Client: The target is a DUF4286 domain-containing protein from Riemerella.

Target sequence: MSILSLTFHCEQGSISEWKTYFNKSIISHYKKTQNLKHYIASEVETERLQEGINFNFLLVFGTAEDRTNFITNELPNITMEVEKIFGDRVLVFATLLNPTSFNL

Starting antibody Fv: VH: QVQLVQSGAEVKKPGASVKVSCKASGYTFTSYLINWVRQATGQGLEWMGWMVPSSGYAGYAQKFQGRVTMTRNTSISTAYMELSSLRSEDTAVYYCARYSNSSSSYWDTGLGVWGQGTTVTVSS VL: QSVLTQPPSVSAAPGQKVTISCSGSSSYLDFGPVYWYQQLPGTAPKLLIYSDDKRPSGIPDRFSGSKSGTSATLGITGLQTGDEADYYCGTPDLRNSSGQVFGGGTKLTVL

Predicted starting complex, target first:
Amino acid sequence: MSILSLTFHCEQGSISEWKTYFNKSIISHYKKTQNLKHYIASEVETERLQEGINFNFLLVFGTAEDRTNFITNELPNITMEVEKIFGDRVLVFATLLNPTSFNL
Amino acid sequence: QVQLVQSGAEVKKPGASVKVSCKASGYTFTSYLINWVRQATGQGLEWMGWMVPSSGYAGYAQKFQGRVTMTRNTSISTAYMELSSLRSEDTAVYYCARYSNSSSSYWDTGLGVWGQGTTVTVSS
Amino acid sequence: QSVLTQPPSVSAAPGQKVTISCSGSSSYLDFGPVYWYQQLPGTAPKLLIYSDDKRPSGIPDRFSGSKSGTSATLGITGLQTGDEADYYCGTPDLRNSSGQVFGGGTKLTVL
């Protein structure tokens, strides 16, 4: 099991527009990714963040190869589309996670 | 003229903390991520973390989690890196650096603007 | 330990061509763009190449970059004594929240 964690850091003034785009364009499209086992989409609690908000998309793959294929073939498309619409108002950060324990 | 100017050299004892400043000029400070990179004498470059100046959101290299804090004061266009619990292995030149691009595709462009570096020496 | 592997040193005579390699583990150079930095003695690093093969304004065309699979190459033609420096490859580091990772560096000596 190999996880890609995508964090979208959204400026305060773009939160409403981003919520719509995140759900209707990012989640709706990429939840159908081939070889994706599970996903979790979340709004991150922002107690330590004075302005803006984070949204998270966890993508769970069966193998590291399937995760690598997504990063190589799909992640650039995500960052390019986010750039086109939001510019620097939304930043994308990616983290590779390898579960040490899970119950799914 | 796009420029990052860092604070002067520091000499510290083990166990102390150091706070290095990085003053930006010639561009919109809040539009570009600031990175911190260090280099021990005769060694390679080591990435420490990034910070988003508009919000103060920061991400740190796992090695420095719990010891590093990256902050800013937007009213004076200045970024800060504070490293605590210093040890002799922390002796290095510390650089601030800005991505070349201000957009969500920033990772395509690398670190195009660098500060002059701040030497931190940790000795007993 | 660097996850991007570079030769520790290379050398060539003035006017010659040299190449500097950068090899990643299977996950890094397949993911993202490769950058190259020049560090002249006693100075901060300077961006030479971004997005594998693109030069920032002011970088002469005798510096070139390429990437194939998990390997990247910096090429320098018409070597000058002023090119004597340390050279680092870099790429986004997804193990550290889209941070940066650097190669170990290559010292270029112009003899």
């Amino acid at each position: 099991m190999s996880i890609l964690s995508l964090t979208f850091h959204c400026e305060q003034g773009s939160i409403s527009e981003w919520k719509t785009y995140f759900n209707k364009s990012i989640i709706s499209h990429y939840k159908k990714t081939q070889n994706l086992k599970h996903y979790i989409a979340s709004e991150v609690e922002t107690e330590r963040l004075q302005e803006g908000i984070n949204f998270n998309f966890l993508l769970v793959f069966g193998t590291a190869e399937d995760r690598t294929n997504f990063i190589t073939n799909e992640l650039p498309n995500i960052t390019m589309e986010v750039e086109k619409i939001f510019g620097d108002r939304v930043l994308v950060f990616a983290t590779l996670l390898n579960p040490t324990s899970f119950n799914l | 003229q796009v420029q990052l100017v860092q604070s002067g050299a520091e000499v510290k004892k083990p166990g102390a903390s150091v706070k290095v400043s990085c003053k930006a000029s010639g561009y919109t400070f809040t539009s570009y991520l600031i990175n911190w990179v260090r280099q021990a004498t005769g060694q390679g470059l080591e990435w420490m973390g990034w910070m988003v100046p508009s919000s103060g959101y920061a991400g740190y290299a796992q090695k420095f989690q719990g010891r590093v804090t990256m902050t800013r004061n937007t009213s004076i266009s200045t970024a800060y890196m504070e490293l605590s619990s210093l040890r002799s292995e922390d002796t290095a030149v510390y650089y601030c650096a800005r991505y070349s691009n201000s957009s969500s595709s920033y990772w395509d462009t690398g670190l195009g603007v660098w500060g002059q570096g701040t030497t931190v020496t940790v000795s007993s | 330990q660097s996850v991007l592997t570079q030769p520790p040193s290379v050398s060539a005579a003035p006017g010659q061509k040299v190449t500097i390699s950068c090899s990643g583990s299977s996950s890094y150079l397949d993911f993202g763009p490769v950058y190259w930095y020049q560090q002249l003695p006693g100075t901060a690093p300077k961006l030479l190449i971004y997005s594998d093969d693109k030069r920032p304004s002011g970088i002469p065309d005798r510096f070139s970059g390429s990437k194939s699979g998990t390997s990247a190459t910096l090429g320098i033609t018409g070597l000058q004594t002023g090119d004597e420096a340390d050279y680092y490859c870099g790429t986004p580091d997804l193990r550290n929240s889209s941070g940066q990772v650097f190669g170990g560096g290559t010292k270029l000596t112009v003899l």

Consultant: Every structure and outcome here is a computed prediction, with no measurement behind it.

Client: The first step is L:L94Q, in CDR-L3 (numbering is sequential per chain; H: and L: mark the heavy and light chains, and target residues have no prefix). The leucine rests against I71 and L96, and its backbone hydrogen-bonds to that of L96. True or false: the variant and the start are predicted to bind about equally?

Consultant: False; predicted binding is far worse, so we keep the start. No reliable pose emerges. Polar glutamine probably suits this hydrophobic patch poorly.

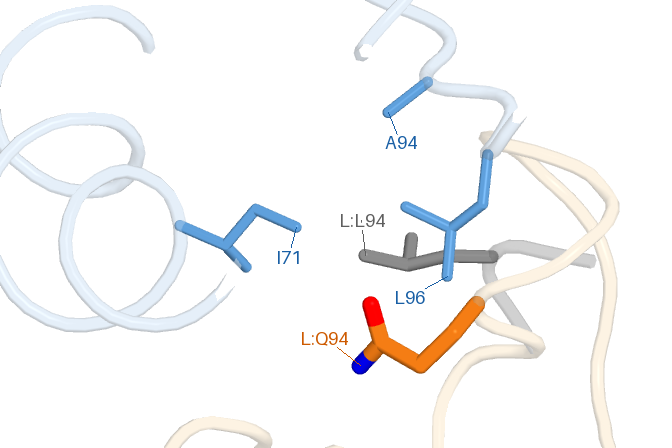
L:L94Q is overlaid near I71, A94 and L96, with the old side chain gray, the new one orange and target residues blue. These views use one predicted model apiece and draw its polar contacts as dashes; some don't hold up in repeat predictions, and the text doesn't count them.

Client: In CDR-H3, H:S102 only grazes D88. Is H:S102R an upgrade or a downgrade?

Consultant: A predicted upgrade, and it becomes the current lead. The long, positive arginine forms a salt bridge with D88, the likely source of the gain. Elsewhere, L:R95 meets L96 and nears R67, while the L:S97 hydrogen bond to T95 and the backbone pairing of L:S98 with A94 disappear.

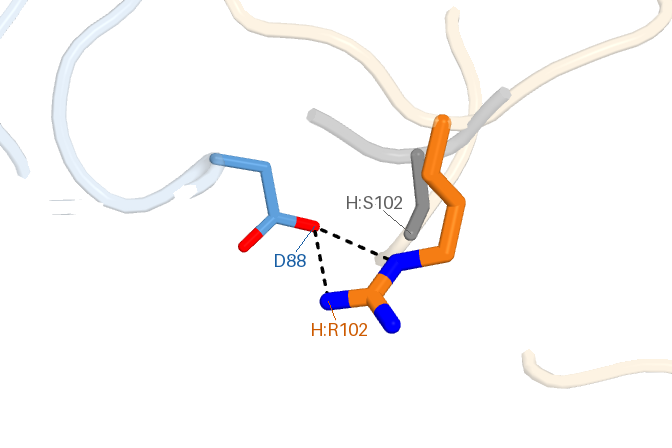
H:S102R is shown beside D88.

Client: L:L94 now lies against A94 and L96, keeping its backbone bond. What does L:L94V do to affinity?

Consultant: It sharply reduces predicted affinity, and no dependable pose remains. Valine is hydrophobic but shorter and branched near the backbone, so reach and shape seem to matter too.

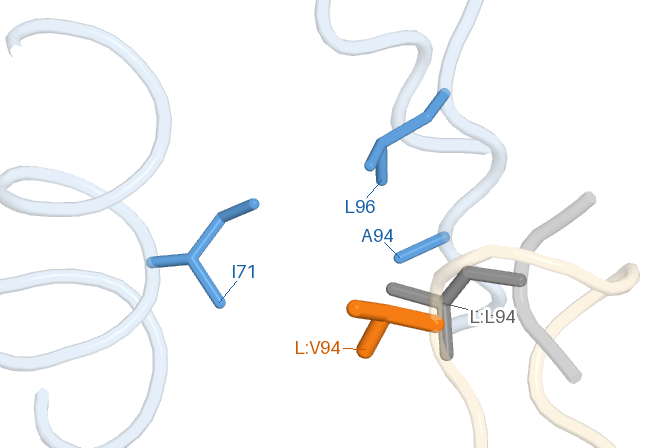
L:L94V is shown with I71, A94 and L96.

Client: Does L:L94Y, at that same contact with A94 and L96, enhance affinity over the current lead?

Consultant: No, predicted affinity is diminished. Tyrosine keeps those contacts and the backbone bond, while H:Y106 gains L91 and L:F31 gains T68. The contacts don't explain the decline; leucine may simply fit better.

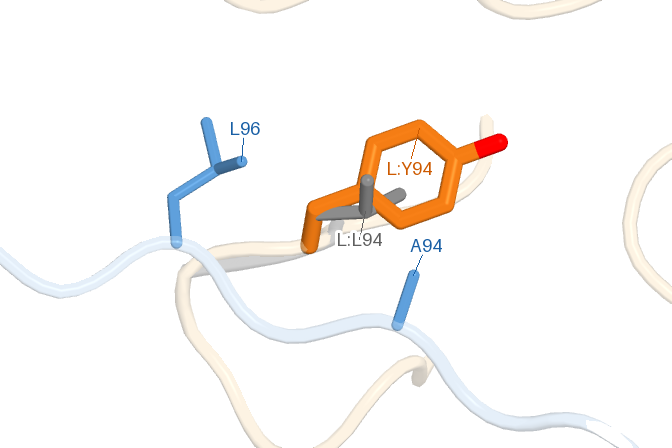
L:L94Y appears beside A94 and L96.

Client: H:Y57, in CDR-H2, nestles against H9, L49, N54 and F93. True or false: H:Y57H leaves binding about equal?

Consultant: False; modelled binding is much worse, with no trustworthy placement. Histidine's smaller, more polar ring probably covers this broad patch poorly.

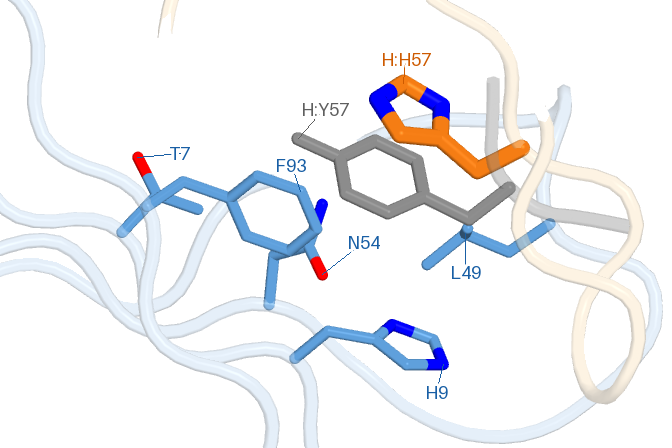
H:Y57H is shown among T7, H9, L49, N54 and F93.

Client: L:R95, in CDR-L3, touches L96 but sits near the similarly charged R67. Is L:R95E an upgrade or a downgrade?

Consultant: A predicted downgrade. The antibody adopts a different pose, where glutamate lies against R48 and forms a salt bridge with it. That pairing apparently fails to make up for the rearrangement.

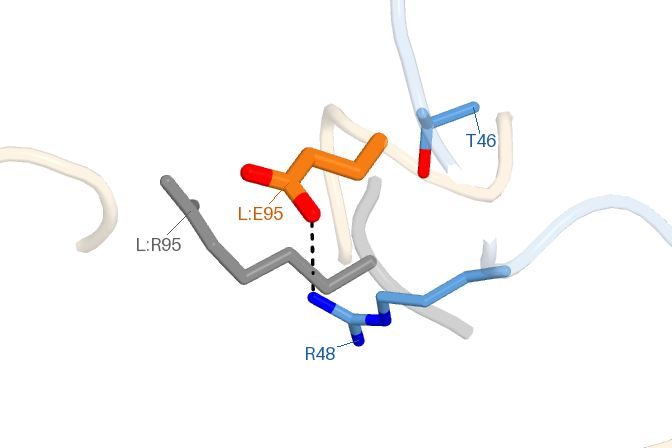
L:R95E is overlaid near T46 and R48.

Client: H:S31, in CDR-H1, scarcely reaches D88. What does H:S31R do to affinity?

Consultant: It raises predicted affinity and joins H:S102R in the current lead. The new arginine forms a salt bridge with D88, and H:R102 now also presses against that aspartate. This acidic loop site seems to welcome additional positive charge.

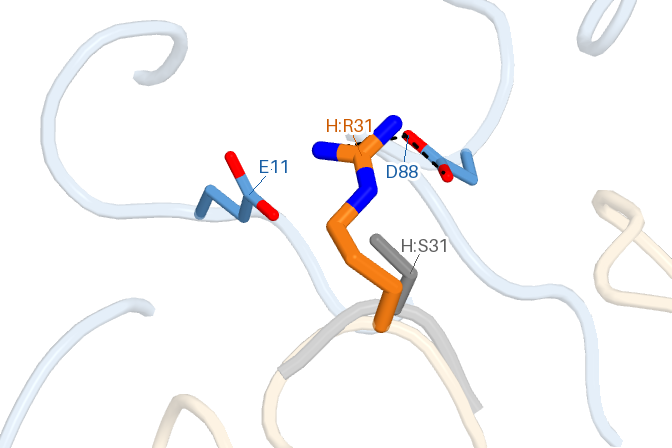
H:S31R is shown with E11 and D88.

Client: H:Y57 still covers H9, L49, N54 and F93. Does H:Y57L enhance affinity?

Consultant: No, computed affinity falls. Leucine holds on to H9 and L49 but loses N54 and F93, suggesting that hydrophobicity cannot fully replace a large ring's breadth.

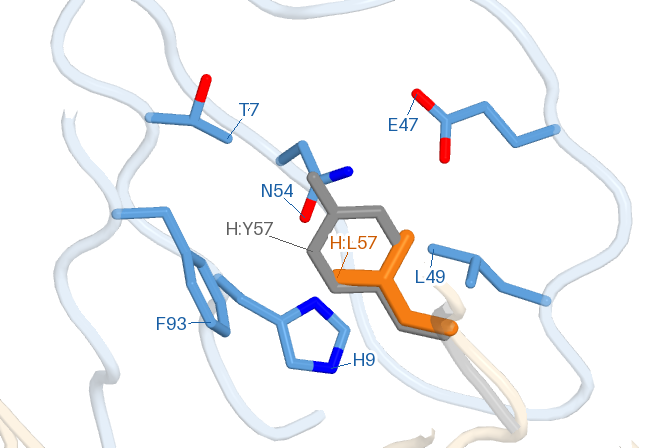
H:Y57L appears among T7, H9, E47, L49, N54 and F93.

Client: H:S103, in CDR-H3, brushes E83 and L91. True or false: H:S103Y and the current lead bind about equally?

Consultant: True, as predicted binding goes, so the serine stays. Tyrosine only skims L91, and neighboring H:S104 loses its packing with E83 and its hydrogen bonds to the T79 and V92 backbones. The ring seems to find little to grip, though it is unclear why those losses cost so little.

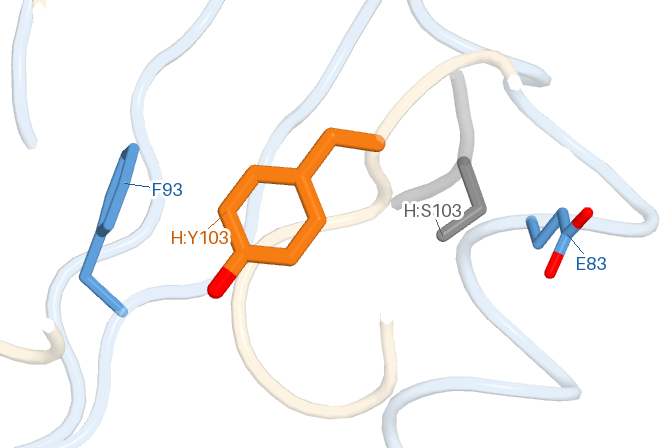
H:S103Y is shown with E83 and F93.

Client: Back to L:R95, against L96 and near R67. Is L:R95F an upgrade or a downgrade?

Consultant: A large predicted downgrade, without a credible pose. Both glutamate and phenylalanine remove the apparent repulsion yet fare worse. Arginine may help position the loop, but the contacts leave that unresolved.

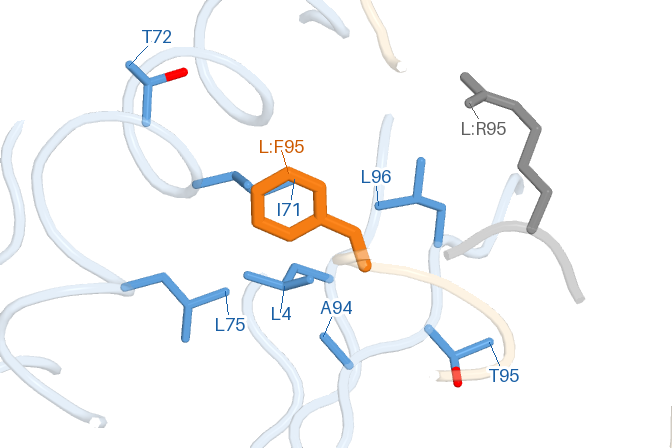
L:R95F is overlaid near target residues including I71, L75, A94 and L96.

Client: H:W50, in CDR-H2, leans on F93. What does H:W50V do to affinity?

Consultant: It greatly reduces expected affinity, and the antibody cannot be placed with confidence. Valine probably leaves a gap where the broad indole ring meets F93.

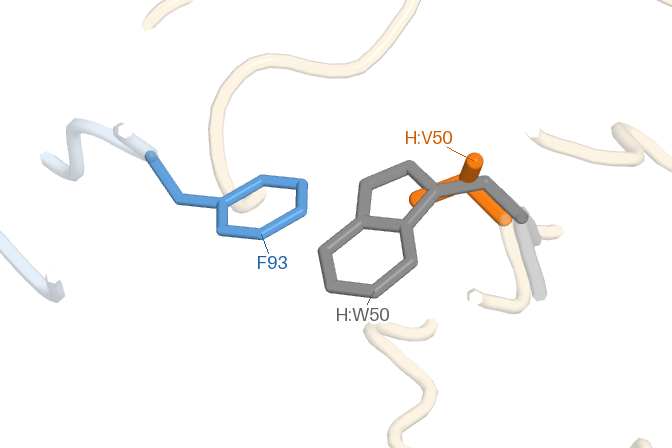
H:W50V is shown beside F93.

Client: L:S98, in CDR-L3, touches F93 and hydrogen-bonds to the A94 backbone. Does L:S98T enhance affinity?

Consultant: No, predicted affinity drops steeply, leaving no reliable pose. Threonine retains a hydroxyl, but its extra methyl may crowd F93 or turn that hydroxyl away from A94.

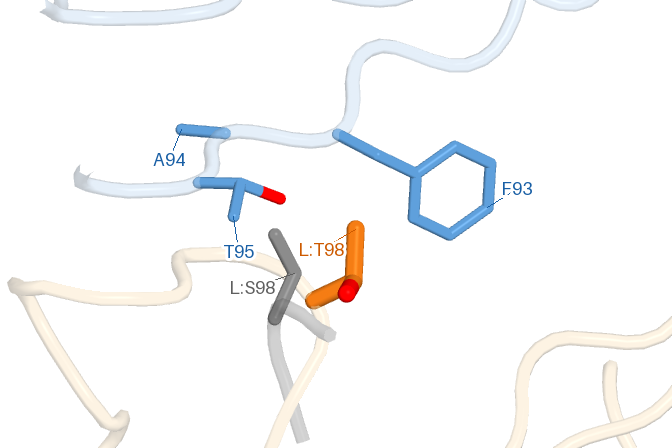
L:S98T is overlaid near F93, A94 and T95.

Client: H:L33, in CDR-H1, also contacts F93. True or false: H:L33A binds about as well as the current lead?

Consultant: False; it is predicted to bind far worse. Alanine makes no consistent target contact. Elsewhere, a hydrogen bond from H:R72 to Q50 disappears, and L:R95 is no longer near R67. Leucine's bulk likely helps enclose F93 and seat the antibody.

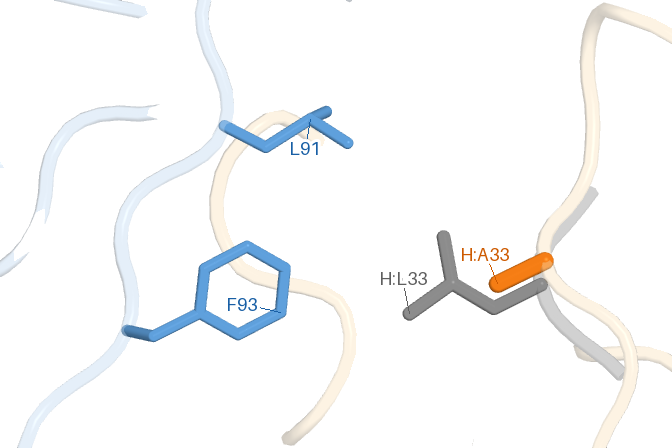
H:L33A appears with L91 and F93.

Client: H:S54, in CDR-H2, has only a glancing contact with E51. Is H:S54K an upgrade or a downgrade?

Consultant: A predicted upgrade, and the substitution enters the current lead. Lysine forms a salt bridge with E11 and lies along E51. H:S55 also gains a backbone hydrogen bond with Q50, and H:W107 gains contact with T79. A long, positive side chain plausibly complements these acidic loops.

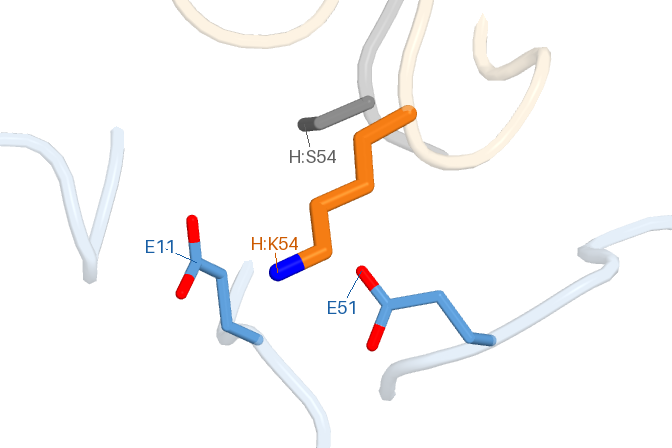
H:S54K is shown with E11 and E51.

Client: With H:Y57 still against H9, L49, N54 and F93, what does H:Y57W do to affinity?

Consultant: It leaves predicted affinity about the same, so tyrosine stays. Tryptophan preserves those contacts and adds T7, while L:L94 loses contact with I71. Either large aromatic seems able to span this patch, unlike histidine or leucine.

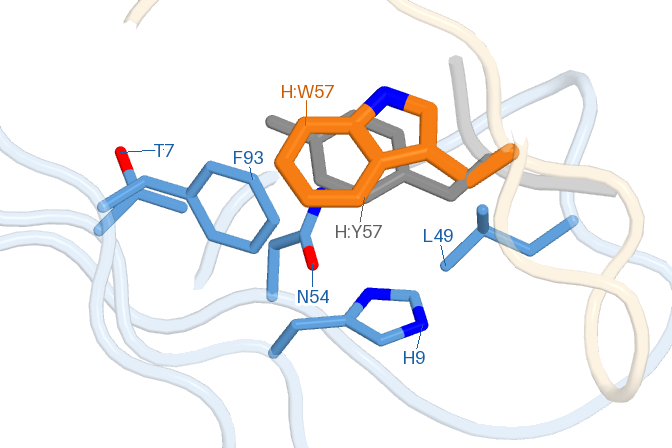
H:Y57W appears among T7, H9, L49, N54 and F93.

Client: H:S55, in CDR-H2, hydrogen-bonds to H9 and pairs backbones with Q50. Does H:S55F enhance affinity?

Consultant: No, modelled affinity is greatly diminished, and the pose becomes uncertain. Phenylalanine lacks the hydroxyl and is probably too bulky here.

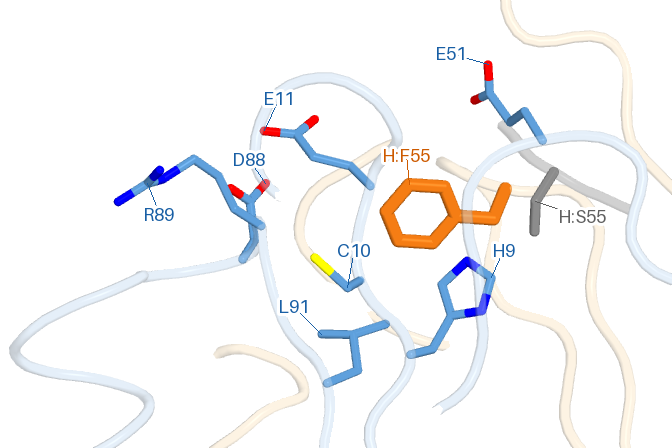
H:S55F is shown with target residues including H9, E11, E51 and L91.

Client: H:S55T replaces that same serine bonded to H9 and Q50. True or false: binding stays about equal?

Consultant: False; predicted binding is worse. Threonine keeps the H9 bond and touches H9, E11 and E51, while H:Y57 gains a hydrogen bond to N54. However, the Q50 backbone bond goes, as does the packing of H:K54 against E51. Even an added methyl seems to disturb this loop's fit.

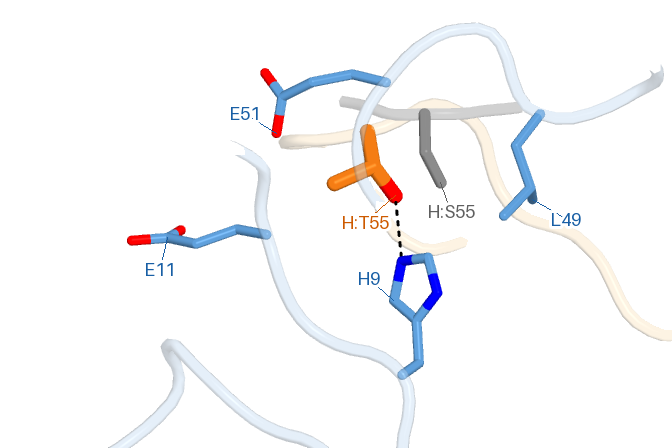
H:S55T appears with H9, E11, L49 and E51.

Client: Which design comes out best overall?

Consultant: H:S31R+H:S54K+H:S102R, which has a confidently modelled interface and is predicted to bind far better than the start.

Final sequence: VH: QVQLVQSGAEVKKPGASVKVSCKASGYTFTRYLINWVRQATGQGLEWMGWMVPKSGYAGYAQKFQGRVTMTRNTSISTAYMELSSLRSEDTAVYYCARYSNRSSSYWDTGLGVWGQGTTVTVSS VL: QSVLTQPPSVSAAPGQKVTISCSGSSSYLDFGPVYWYQQLPGTAPKLLIYSDDKRPSGIPDRFSGSKSGTSATLGITGLQTGDEADYYCGTPDLRNSSGQVFGGGTKLTVL

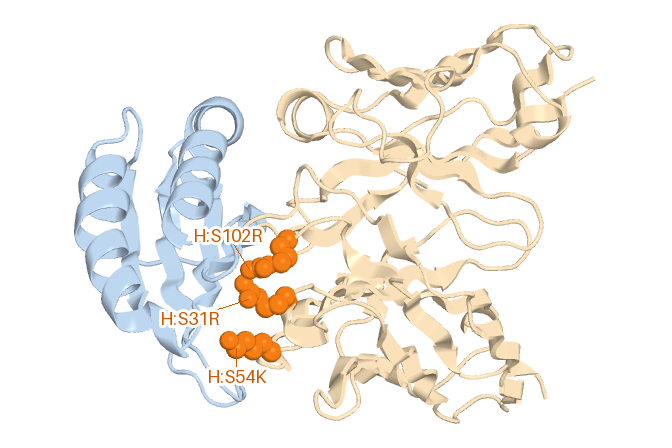
The whole complex shows the target in pale blue and the antibody in pale orange, with H:S31R+H:S54K+H:S102R as orange spheres.

Client: What does this target want from a binder?

Consultant: The predictions favor a closely fitted hydrophobic core with positive charges beside it. F93, on a target strand, is surrounded by H:L33, H:W50, H:Y106 and a large aromatic at H:57, either tyrosine or tryptophan. Leucine is the best residue tried at L:94, meeting I71, A94 and L96. H:S104 and H:W107 contact the helical residues E83, L75 and T79, though no substitution tests their importance.

The predicted gains come from replacing serines that hardly reach acidic loops with long, basic residues: arginines at H:31 and H:102 for D88, and lysine at H:54 for E11 and E51.

The predictions argue against shrinking the side chains around F93, enlarging the hydrogen-bonding serines H:S55 and L:S98, or replacing L:R95 merely because a like charge sits nearby.